Editing an antibody against a bacterial FCP1 homology domain-containing protein

The target, a bacterial FCP1 homology domain-containing protein: MKNREWHKEKIVSIDFDGVLSQYNGWEGEDITGKPIIGAKDFILRLIESGYKPVVFTTRNPELISSWLNEFGFPDIEVTNTKYPSLVYIDDRCVKFDGDFSKLDSDLKDYDVYWRKKDNRIFDSLKDSKK

The starting antibody Fv: VH: EVQLQQSGPELVQPGASVKISCKTSGYGLAKQDKHWVKQSHGKSLEWIGGINFKTSETSYKQSFKDKATLTVDKSSSTAYMELNSLTSEDSAVYYCATAAFQYWGQGTLVTVSA VL: DILLTQSPAILSVSPGERVSFSCRASQSVDFKLHWFQQRINGSPRLLIEYADQLVSGIPSRFSGSGSGTDFTLTINSVESEDIADYYCQQLYKKPYTFGSGTKLEIK

Folding the sequences together gives this model.
Amino acid sequence: MKNREWHKEKIVSIDFDGVLSQYNGWEGEDITGKPIIGAKDFILRLIESGYKPVVFTTRNPELISSWLNEFGFPDIEVTNTKYPSLVYIDDRCVKFDGDFSKLDSDLKDYDVYWRKKDNRIFDSLKDSKK
Amino acid sequence: EVQLQQSGPELVQPGASVKISCKTSGYGLAKQDKHWVKQSHGKSLEWIGGINFKTSETSYKQSFKDKATLTVDKSSSTAYMELNSLTSEDSAVYYCATAAFQYWGQGTLVTVSA
Amino acid sequence: DILLTQSPAILSVSPGERVSFSCRASQSVDFKLHWFQQRINGSPRLLIEYADQLVSGIPSRFSGSGSGTDFTLTINSVESEDIADYYCQQLYKKPYTFGSGTKLEIK
């Protein structure tokens, strides 16, 4: 198998549900939301800036590639495999800064993922536009 | 930015065929699905069909199934539509568009004259 | 095929007025309805995608609303550059179909 040069690809791994697509909880493998406002423009800005966006998802990559095409996203790679990436963008994550005591506190304060996060996530992403 | 450049105007005789090209450039959109749309003078837009740029799978409006043939050349990022057995009813402007009809070519005027 | 009925066929308004375009589908198209502008001798230009999402680079005076069968495009303060034909299009089911259009005229 060819050895992929991950460090040269400038990969930004991006979750699908709740980051690119509106998510209201699991509704089945084939049921996906419409695009979050600004998601497509953000992907274009990444590409224009010389980065490689990759969708990292638990869903079927062929189904998500079809969704991306249906909604007019650029042609980007979709994977179930965690790639070496510059950054991982996910609506459900905790940033680790090397302090496990802080990490314990962050987890304790973290609302276990649920419902009604659409506008907050979108607003954060739009702050980098123009 | 994203550009769809179509081939130039065609003046042809009844019964002839034409092949219209649509080359896409810009920002990773060159390999999106391509759609073709007809607009007769003074009339609305009519979807002819679409092609998956990567698989070459096609879909057509039924009335165009025997009129139009959609193909792609992946190496040049160019989509093609061939119209056969032309009649005066086929005189129109023909557009190509990207996925979700986000970006459109400049249009190709086809005139079928006796 | 899903029929899209646009009304009225012609809108004639003064600069600065608010104008609304109607599009009705013969069956539900959920949110999968686009709005286009076409100026004379121009290509269609996407204004609103998926009922209510303003396309990047389109002036904020344009907005869209509706779902299911009834959809509205609104210009909240018409400008002379808005003279054009306006079309709706459904992307819910093939064959994709367009409305017959509404012509906007400025007095």
């Amino acid at each position: 198998m060819k050895n992929r040069e991950w460090h040269k690809e400038k990969i930004v791994s991006i979750d699908f549900d709740g980051v690119l697509s509106q998510y209201n909880g699991w509704e089945g493998e084939d049921i996906t939301g419409k695009p979050i406002i600004g998601a497509k423009d953000f992907i274009l800005r990444l590409i224009e800036s010389g980065y490689k966006p990759v969708v990292f998802t638990t869903r079927n990559p062929e189904l998500i590639s079809s969704w991306l095409n249906e909604f007019g996203f650029p042609d980007i790679e979709v994977t179930n495999t965690k790639y070496p990436s510059l950054v991982y963008i996910d609506d459900r994550c905790v940033k680790f800064d090397g302090d496990f005591s802080k990490l314990d506190s962050d987890l304790k304060d973290y609302d276990v993922y649920w419902r009604k996060k659409d506008n907050r996530i979108f607003d954060s992403l739009k702050d980098s536009k123009k | 930015e994203v550009q769809l450049q179509q081939s130039g105007p065609e003046l042809v005789q009844p019964g002839a065929s034409v092949k219209i090209s649509c080359k896409t450039s810009g920002y990773g959109l060159a390999k999106q699905d391509k759609h073709w749309v007809k607009q007769s003078h003074g009339k609305s837009l009519e979807w002819i069909g679409g092609i998956n740029f990567k698989t070459s799978e096609t879909s057509y409006k039924q009335s165009f199934k025997d009129k139009a043939t959609l193909t792609v050349d992946k190496s040049s990022s160019t989509a093609y539509m061939e119209l056969n057995s032309l009649t005066s009813e086929d005189s129109a402007v023909y557009y190509c568009a990207t996925a979700a009809f986000q970006y459109w070519g400049q249009g190709t005027l086809v005139t079928v004259s006796a | 095929d899903i029929l899209l009925t646009q009304s009225p066929a012609i809108l004639s308004v003064s600069p600065g007025e608010r104008v609304s375009f109607s599009c009705r589908a013969s069956q539900s198209v959920d949110f999968k309805l686009h709005w286009f502008q076409q100026r004379i001798n121009g290509s269609p230009r996407l204004l609103i995608e998926y009922a209510d999402q303003l396309v990047s680079g389109i002036p904020s005076r344009f907005s869209g609303s509706g779902s299911g069968t009834d959809f509205t495009l609104t210009i909240n303060s018409v400008e002379s550059e808005d003279i054009a034909d306006y079309y709706c299009q459904q992307l819910y089911k093939k064959p994709y179909t367009f409305g017959s259009g509404t012509k906007l005229e400025i007095k």

The site combined helical residues, including Lys40, Leu44, Glu48 and Asn69 through Phe71, with loops around Lys34 and from Gly72 to Ile76. Antibody residues carry H: for heavy or L: for light and are numbered sequentially along each chain; unprefixed residues are the target's. Every structure and outcome here was computed, not measured.

We begin with H:A100R + L:F31L + L:E49P. H:Ala100 grazed Glu70, Phe71 and Gly72, L:Phe31 lay against Lys34 and Phe71, and L:Glu49 formed a salt bridge with Lys40. The predicted binding outcome, compared with the start, was a large loss. No reliable pose emerged, so we can only suspect crowding by arginine or the loss of that bridge.

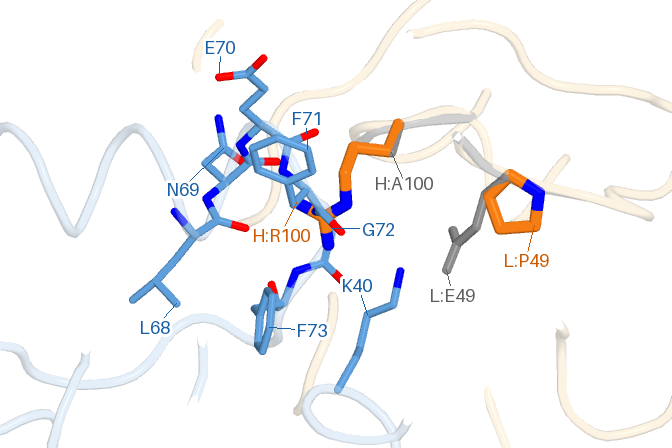
H:A100R and L:E49P are laid onto the starting pose near Lys40 and Leu68 through Phe73, with old side chains gray, new ones orange and target residues blue. These views use one predicted model apiece and draw its polar contacts as dashes; the text goes by what most predictions agree on, which may be fewer bonds.

Next came H:Y27F + H:D33L + L:S56Y. H:Tyr27 brushed Leu44 and Ile47, H:Asp33 hydrogen-bonded to Asn69, and L:Ser56 just reached Asp41. These edits decreased predicted affinity. The phenylalanine met Ile47 and Glu48, the tyrosine met Asp41, and the leucine bonded to Asn69 through its backbone. Losing a polar side chain there may have outweighed the added packing.

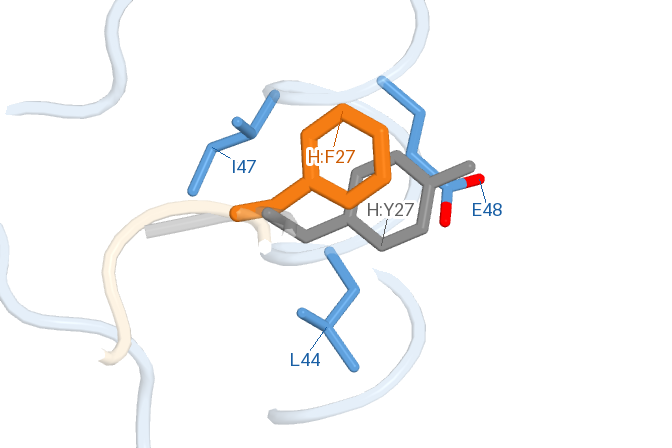
H:Y27F is shown with Leu44, Ile47 and Glu48.

H:Y27E + H:L29R + L:S56D revisited two of those light contacts and replaced H:Leu29, which rested on Pro74. This mutant was predicted to be detrimental to binding. The glutamate lay against Ile47 and the arginine bonded to the Gly72 backbone, but the aspartate sat near Asp41, where the two acids probably repelled.

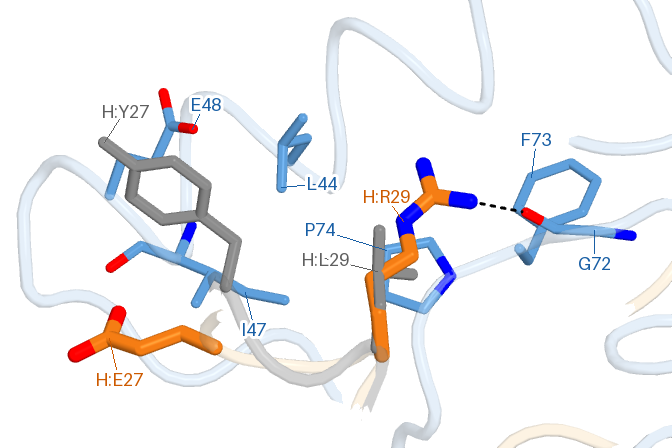
H:L29R and H:Y27E appear with Leu44, Ile47, Gly72 and Pro74.

In H:F53H + H:A99N + L:K32Y, the old phenylalanine had no stable contact, the alanine skimmed Asn69 and Gly72, and the lysine paired with Glu70. Against the start, the computed outcome was a loss. The histidine found no partner, the asparagine bonded to the Asn69 backbone, and the tyrosine bonded to Glu70 while touching Phe71. Giving up the salt bridge may have contributed.

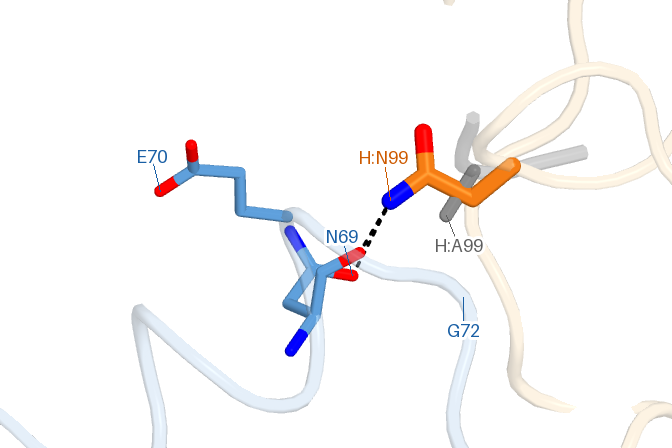
H:A99N is shown beside Asn69, Glu70 and Gly72.

Now consider H:G26Y + H:K31R + L:Y50F. H:Gly26 had no lasting partner, H:Lys31 grazed Asp75, and L:Tyr50 touched Phe71 and bonded to the Glu70 backbone. The edits increased predicted affinity, making this the best design so far. H:Tyr26 lay across Leu44 and Glu48, hydrogen-bonding to the latter, and H:Arg31 formed a salt bridge with Asp75. L:Phe50 kept Phe71 and bonded to Lys34 through its own backbone. Engaging both acids plausibly helped, though no edit was isolated.

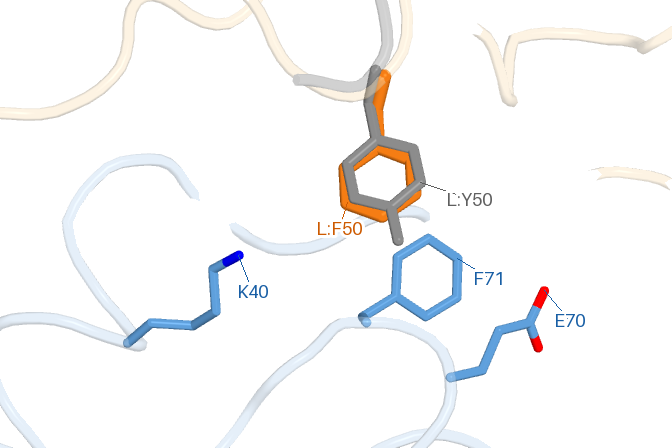
L:Y50F appears with Lys40, Glu70 and Phe71.

On that new background came H:L29F + L:F31L. H:Leu29 now only brushed Leu44, while L:Phe31 still spanned Lys34 and Phe71. The pair was predicted to harm binding. H:Phe29 reached Leu44 and Pro74, and H:Gly28 gained a backbone bond to Asp75, but H:Tyr26 lost its contacts and L:Leu31 missed Phe71. Perhaps one substitute was too bulky for its loop and the other too small.

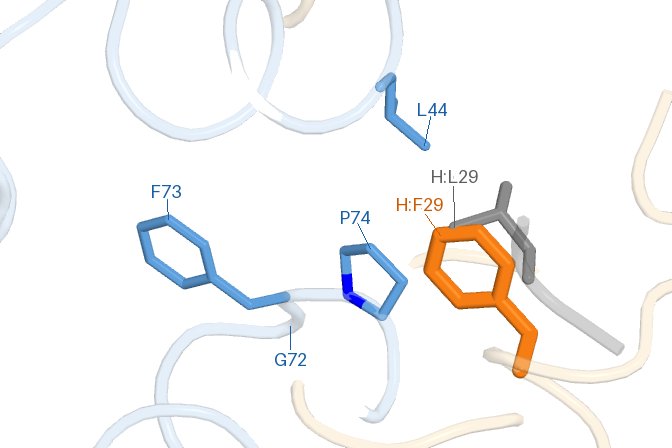
H:L29F is shown with Leu44, Gly72, Phe73 and Pro74.

H:Y27A + L:F31W changed the same light-chain ring and removed H:Tyr27, by then resting on Ile47. Compared with the best design so far, the modelled result was a wash, and neither edit was kept. Tryptophan covered Gly33, Lys34, Pro35 and Phe71, while alanine lost touch with the target. The effects may have cancelled.

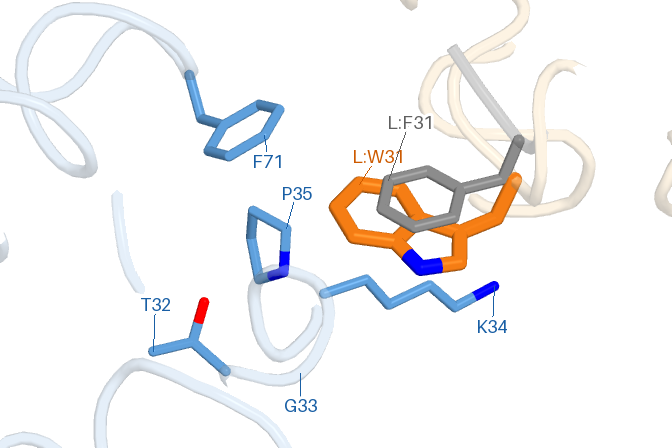
L:F31W appears with Gly33, Lys34, Pro35 and Phe71.

H:Y26K + L:K32Q replaced the tyrosine on Leu44 and Glu48 and the lysine paired with Glu70. Predicted affinity hardly changed, and the mutant was set aside. H:Lys26 kept Leu44 and bridged to Glu48, while L:Gln32 leaned on Phe71. One salt bridge may have compensated for another.

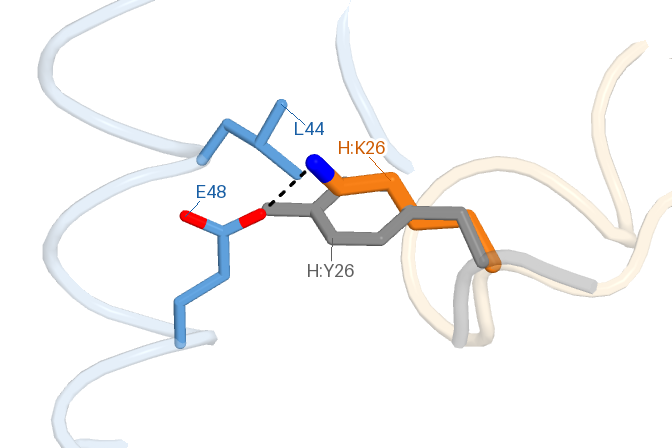
H:Y26K is shown beside Leu44 and Glu48.

Then came H:Q32M + H:F53Y + H:K54R. H:Gln32 bonded to the backbone of Gly72 and Phe73, H:Phe53 was unengaged, and H:Lys54 bridged to Asp75. This combination was predicted to benefit binding and was carried forward. Methionine settled against Leu44, Phe73 and Pro74, and both the tyrosine and the arginine met Asp75. New backbone bonds joined H:Tyr27 and H:Gly28 to Glu48, and H:Arg31 to Asp75, although H:Tyr26 and H:Tyr27 lost other contacts. A flexible, nonpolar side chain plausibly suited that hydrophobic patch.

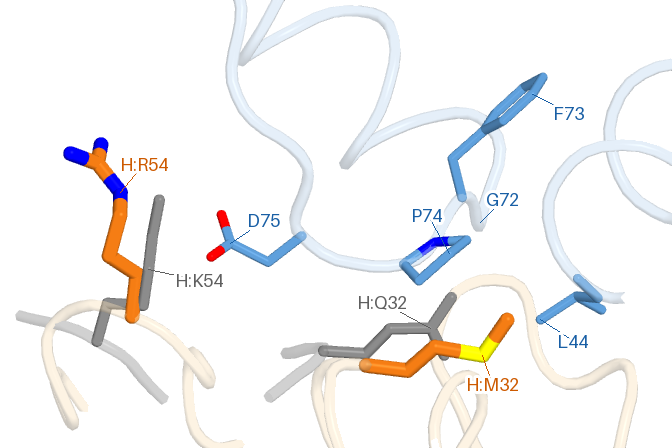
H:Q32M and H:K54R appear with Leu44 and Gly72 through Asp75.

H:R31K + H:M32Q + H:Y53F restored three starting residues, replacing that methionine and two partners of Asp75. Relative to the best design so far, the computed outcome was a loss. Glutamine regained its hydrogen bonds but gave up the hydrophobic packing, lysine touched Asp75 without a salt bridge, and phenylalanine disengaged. The backbone bonds to Glu48 also went, suggesting that these contacts mattered as a group.

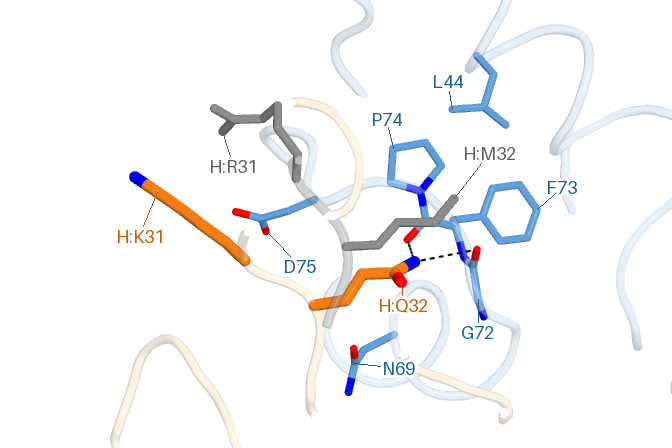
H:M32Q and H:R31K are shown with Leu44, Asn69 and Gly72 through Asp75.

In H:L29E + L:S56D, the old leucine skimmed Leu44 and the serine hydrogen-bonded to Asp41. The edits lowered predicted affinity. H:Glu29 sat near Glu48 and L:Asp56 near Asp41, while H:Tyr26 and H:Gly28 let go of Glu48. Repulsion between acids was again the likely reason.

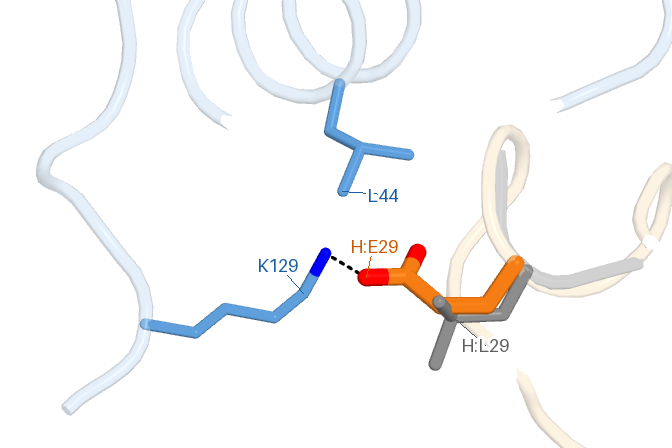
H:L29E appears with Leu44 and Lys129.

H:Y26S + H:Q102Y + H:Y103I replaced residues contacting Glu48, Lys40 and Leu44, respectively. It was predicted to be neutral for binding and was not kept. Serine hydrogen-bonded to Glu48, and H:Tyr102 lay on Lys40 and Leu44, while H:Ile103 and H:Met32 no longer packed against Leu44. The new ring may have stood in for its lost neighbour.

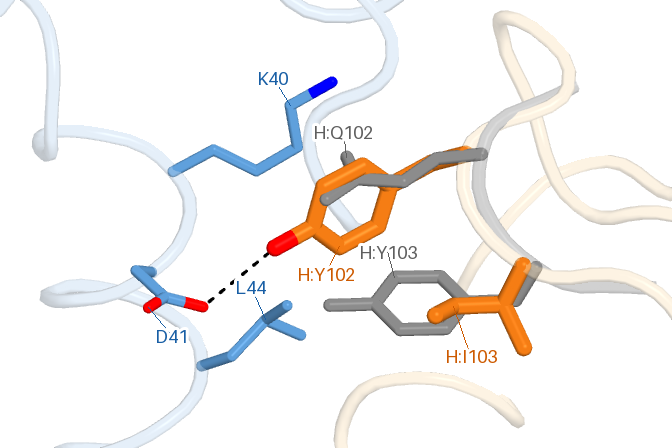
H:Q102Y and H:Y103I are shown with Lys40, Asp41 and Leu44.

H:Y53Q + H:Y103N + L:Q53K changed the tyrosines on Asp75 and Leu44 and a glutamine bonded to the Pro35 backbone. Against the best design so far, the predicted outcome was a large loss. Neither heavy-chain substitute held a contact, and L:Lys53 approached the like-charged Lys34. The salt bridges from L:Asp52 to Lys34 and H:Arg31 to Asp75 disappeared. Repulsion probably compounded the lost packing.

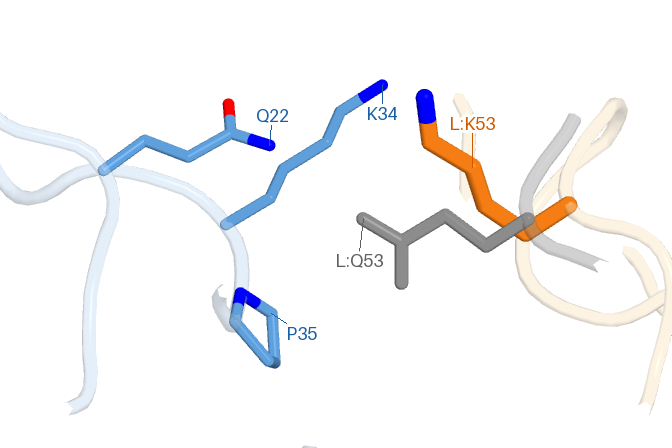
L:Q53K appears with Gln22, Lys34 and Pro35.

In H:S56D + H:A99N, the old serine had no regular partner and the alanine rested on Gly72. The pair increased predicted affinity and was kept. The aspartate remained unengaged, while asparagine retained Gly72 and bonded to the backbone of Asn69 and Phe73. Its amide offered the likelier explanation, though the same edit had appeared in a losing mutant, with different companions and no bond to Phe73.

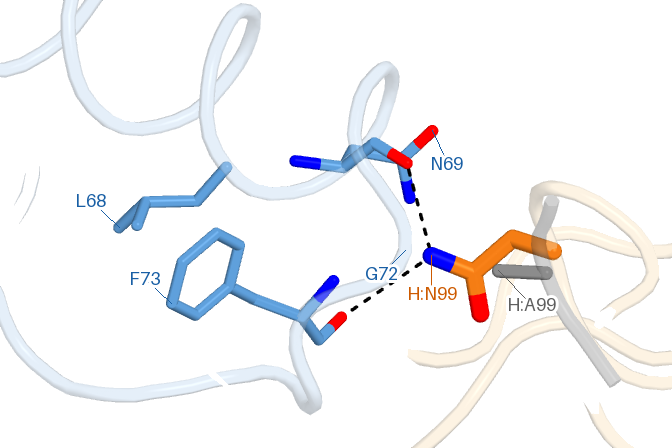
H:A99N is shown with Leu68, Asn69, Gly72 and Phe73.

H:G28L + H:N99G + L:F31A replaced the glycine bonded to Glu48, that new asparagine, and the ring on Lys34 and Phe71. It was predicted to be strongly detrimental to binding. Leucine reached Leu44, Ile47 and Glu48, but H:Gly99 made no stable contact, L:Ala31 only grazed Lys34, and H:Met32 lost Leu44. The new packing apparently could not make up for those losses.

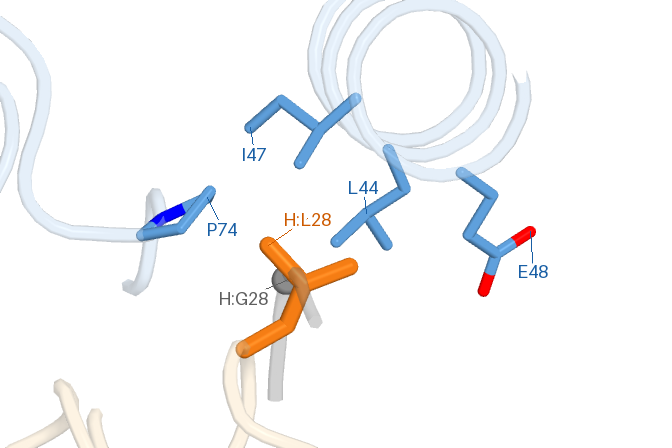
H:G28L appears with Leu44, Ile47, Glu48 and Pro74.

The best design overall carried H:G26Y + H:K31R + H:Q32M + H:F53Y + H:K54R + H:S56D + H:A99N + L:Y50F. It was predicted to bind far better than the start, with a confidently modelled interface.

Its sequence was: VH: EVQLQQSGPELVQPGASVKISCKTSYYGLARMDKHWVKQSHGKSLEWIGGINYRTDETSYKQSFKDKATLTVDKSSSTAYMELNSLTSEDSAVYYCATNAFQYWGQGTLVTVSA VL: DILLTQSPAILSVSPGERVSFSCRASQSVDFKLHWFQQRINGSPRLLIEFADQLVSGIPSRFSGSGSGTDFTLTINSVESEDIADYYCQQLYKKPYTFGSGTKLEIK

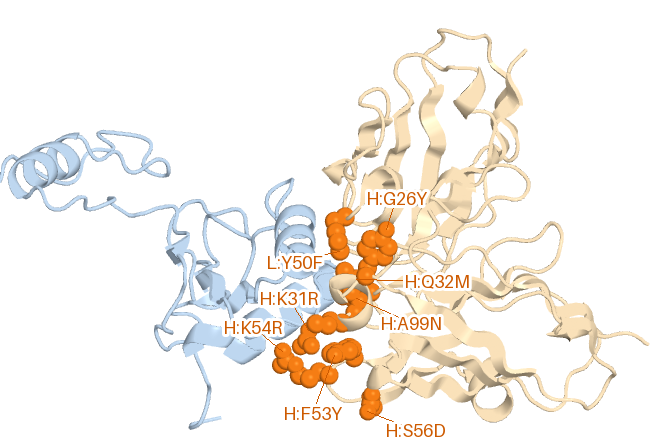
The final complex shows the target in pale blue and the binder in pale orange, with side chains that differ from the start as orange spheres.

So what did this target want? Because edits came in groups, the lessons for single positions are inferences. The predictions favored surrounding Asp75 with H:Arg31, H:Arg54 and H:Tyr53, placing nonpolar H:Met32 against Leu44, Phe73 and Pro74, and offering the amide of H:Asn99 to the backbone of Asn69 and Phe73. They also favored a ring near Leu44, at H:103 or perhaps H:102, and backbone bonds from H:27 and H:28 to Glu48, while H:26 tolerated several polar side chains.

On the light chain, they favored aromatic rings at L:31 and L:50 against Phe71, with acids retained at L:49 and L:52 opposite Lys40 and Lys34. The bridge from L:Lys32 to Glu70 seemed more replaceable. They disfavored mutants that shrank L:31, put bulk or charge at H:29, or combined arginine at H:100 with proline at L:49, as well as those that brought like charges up against Asp41, Glu48 or Lys34.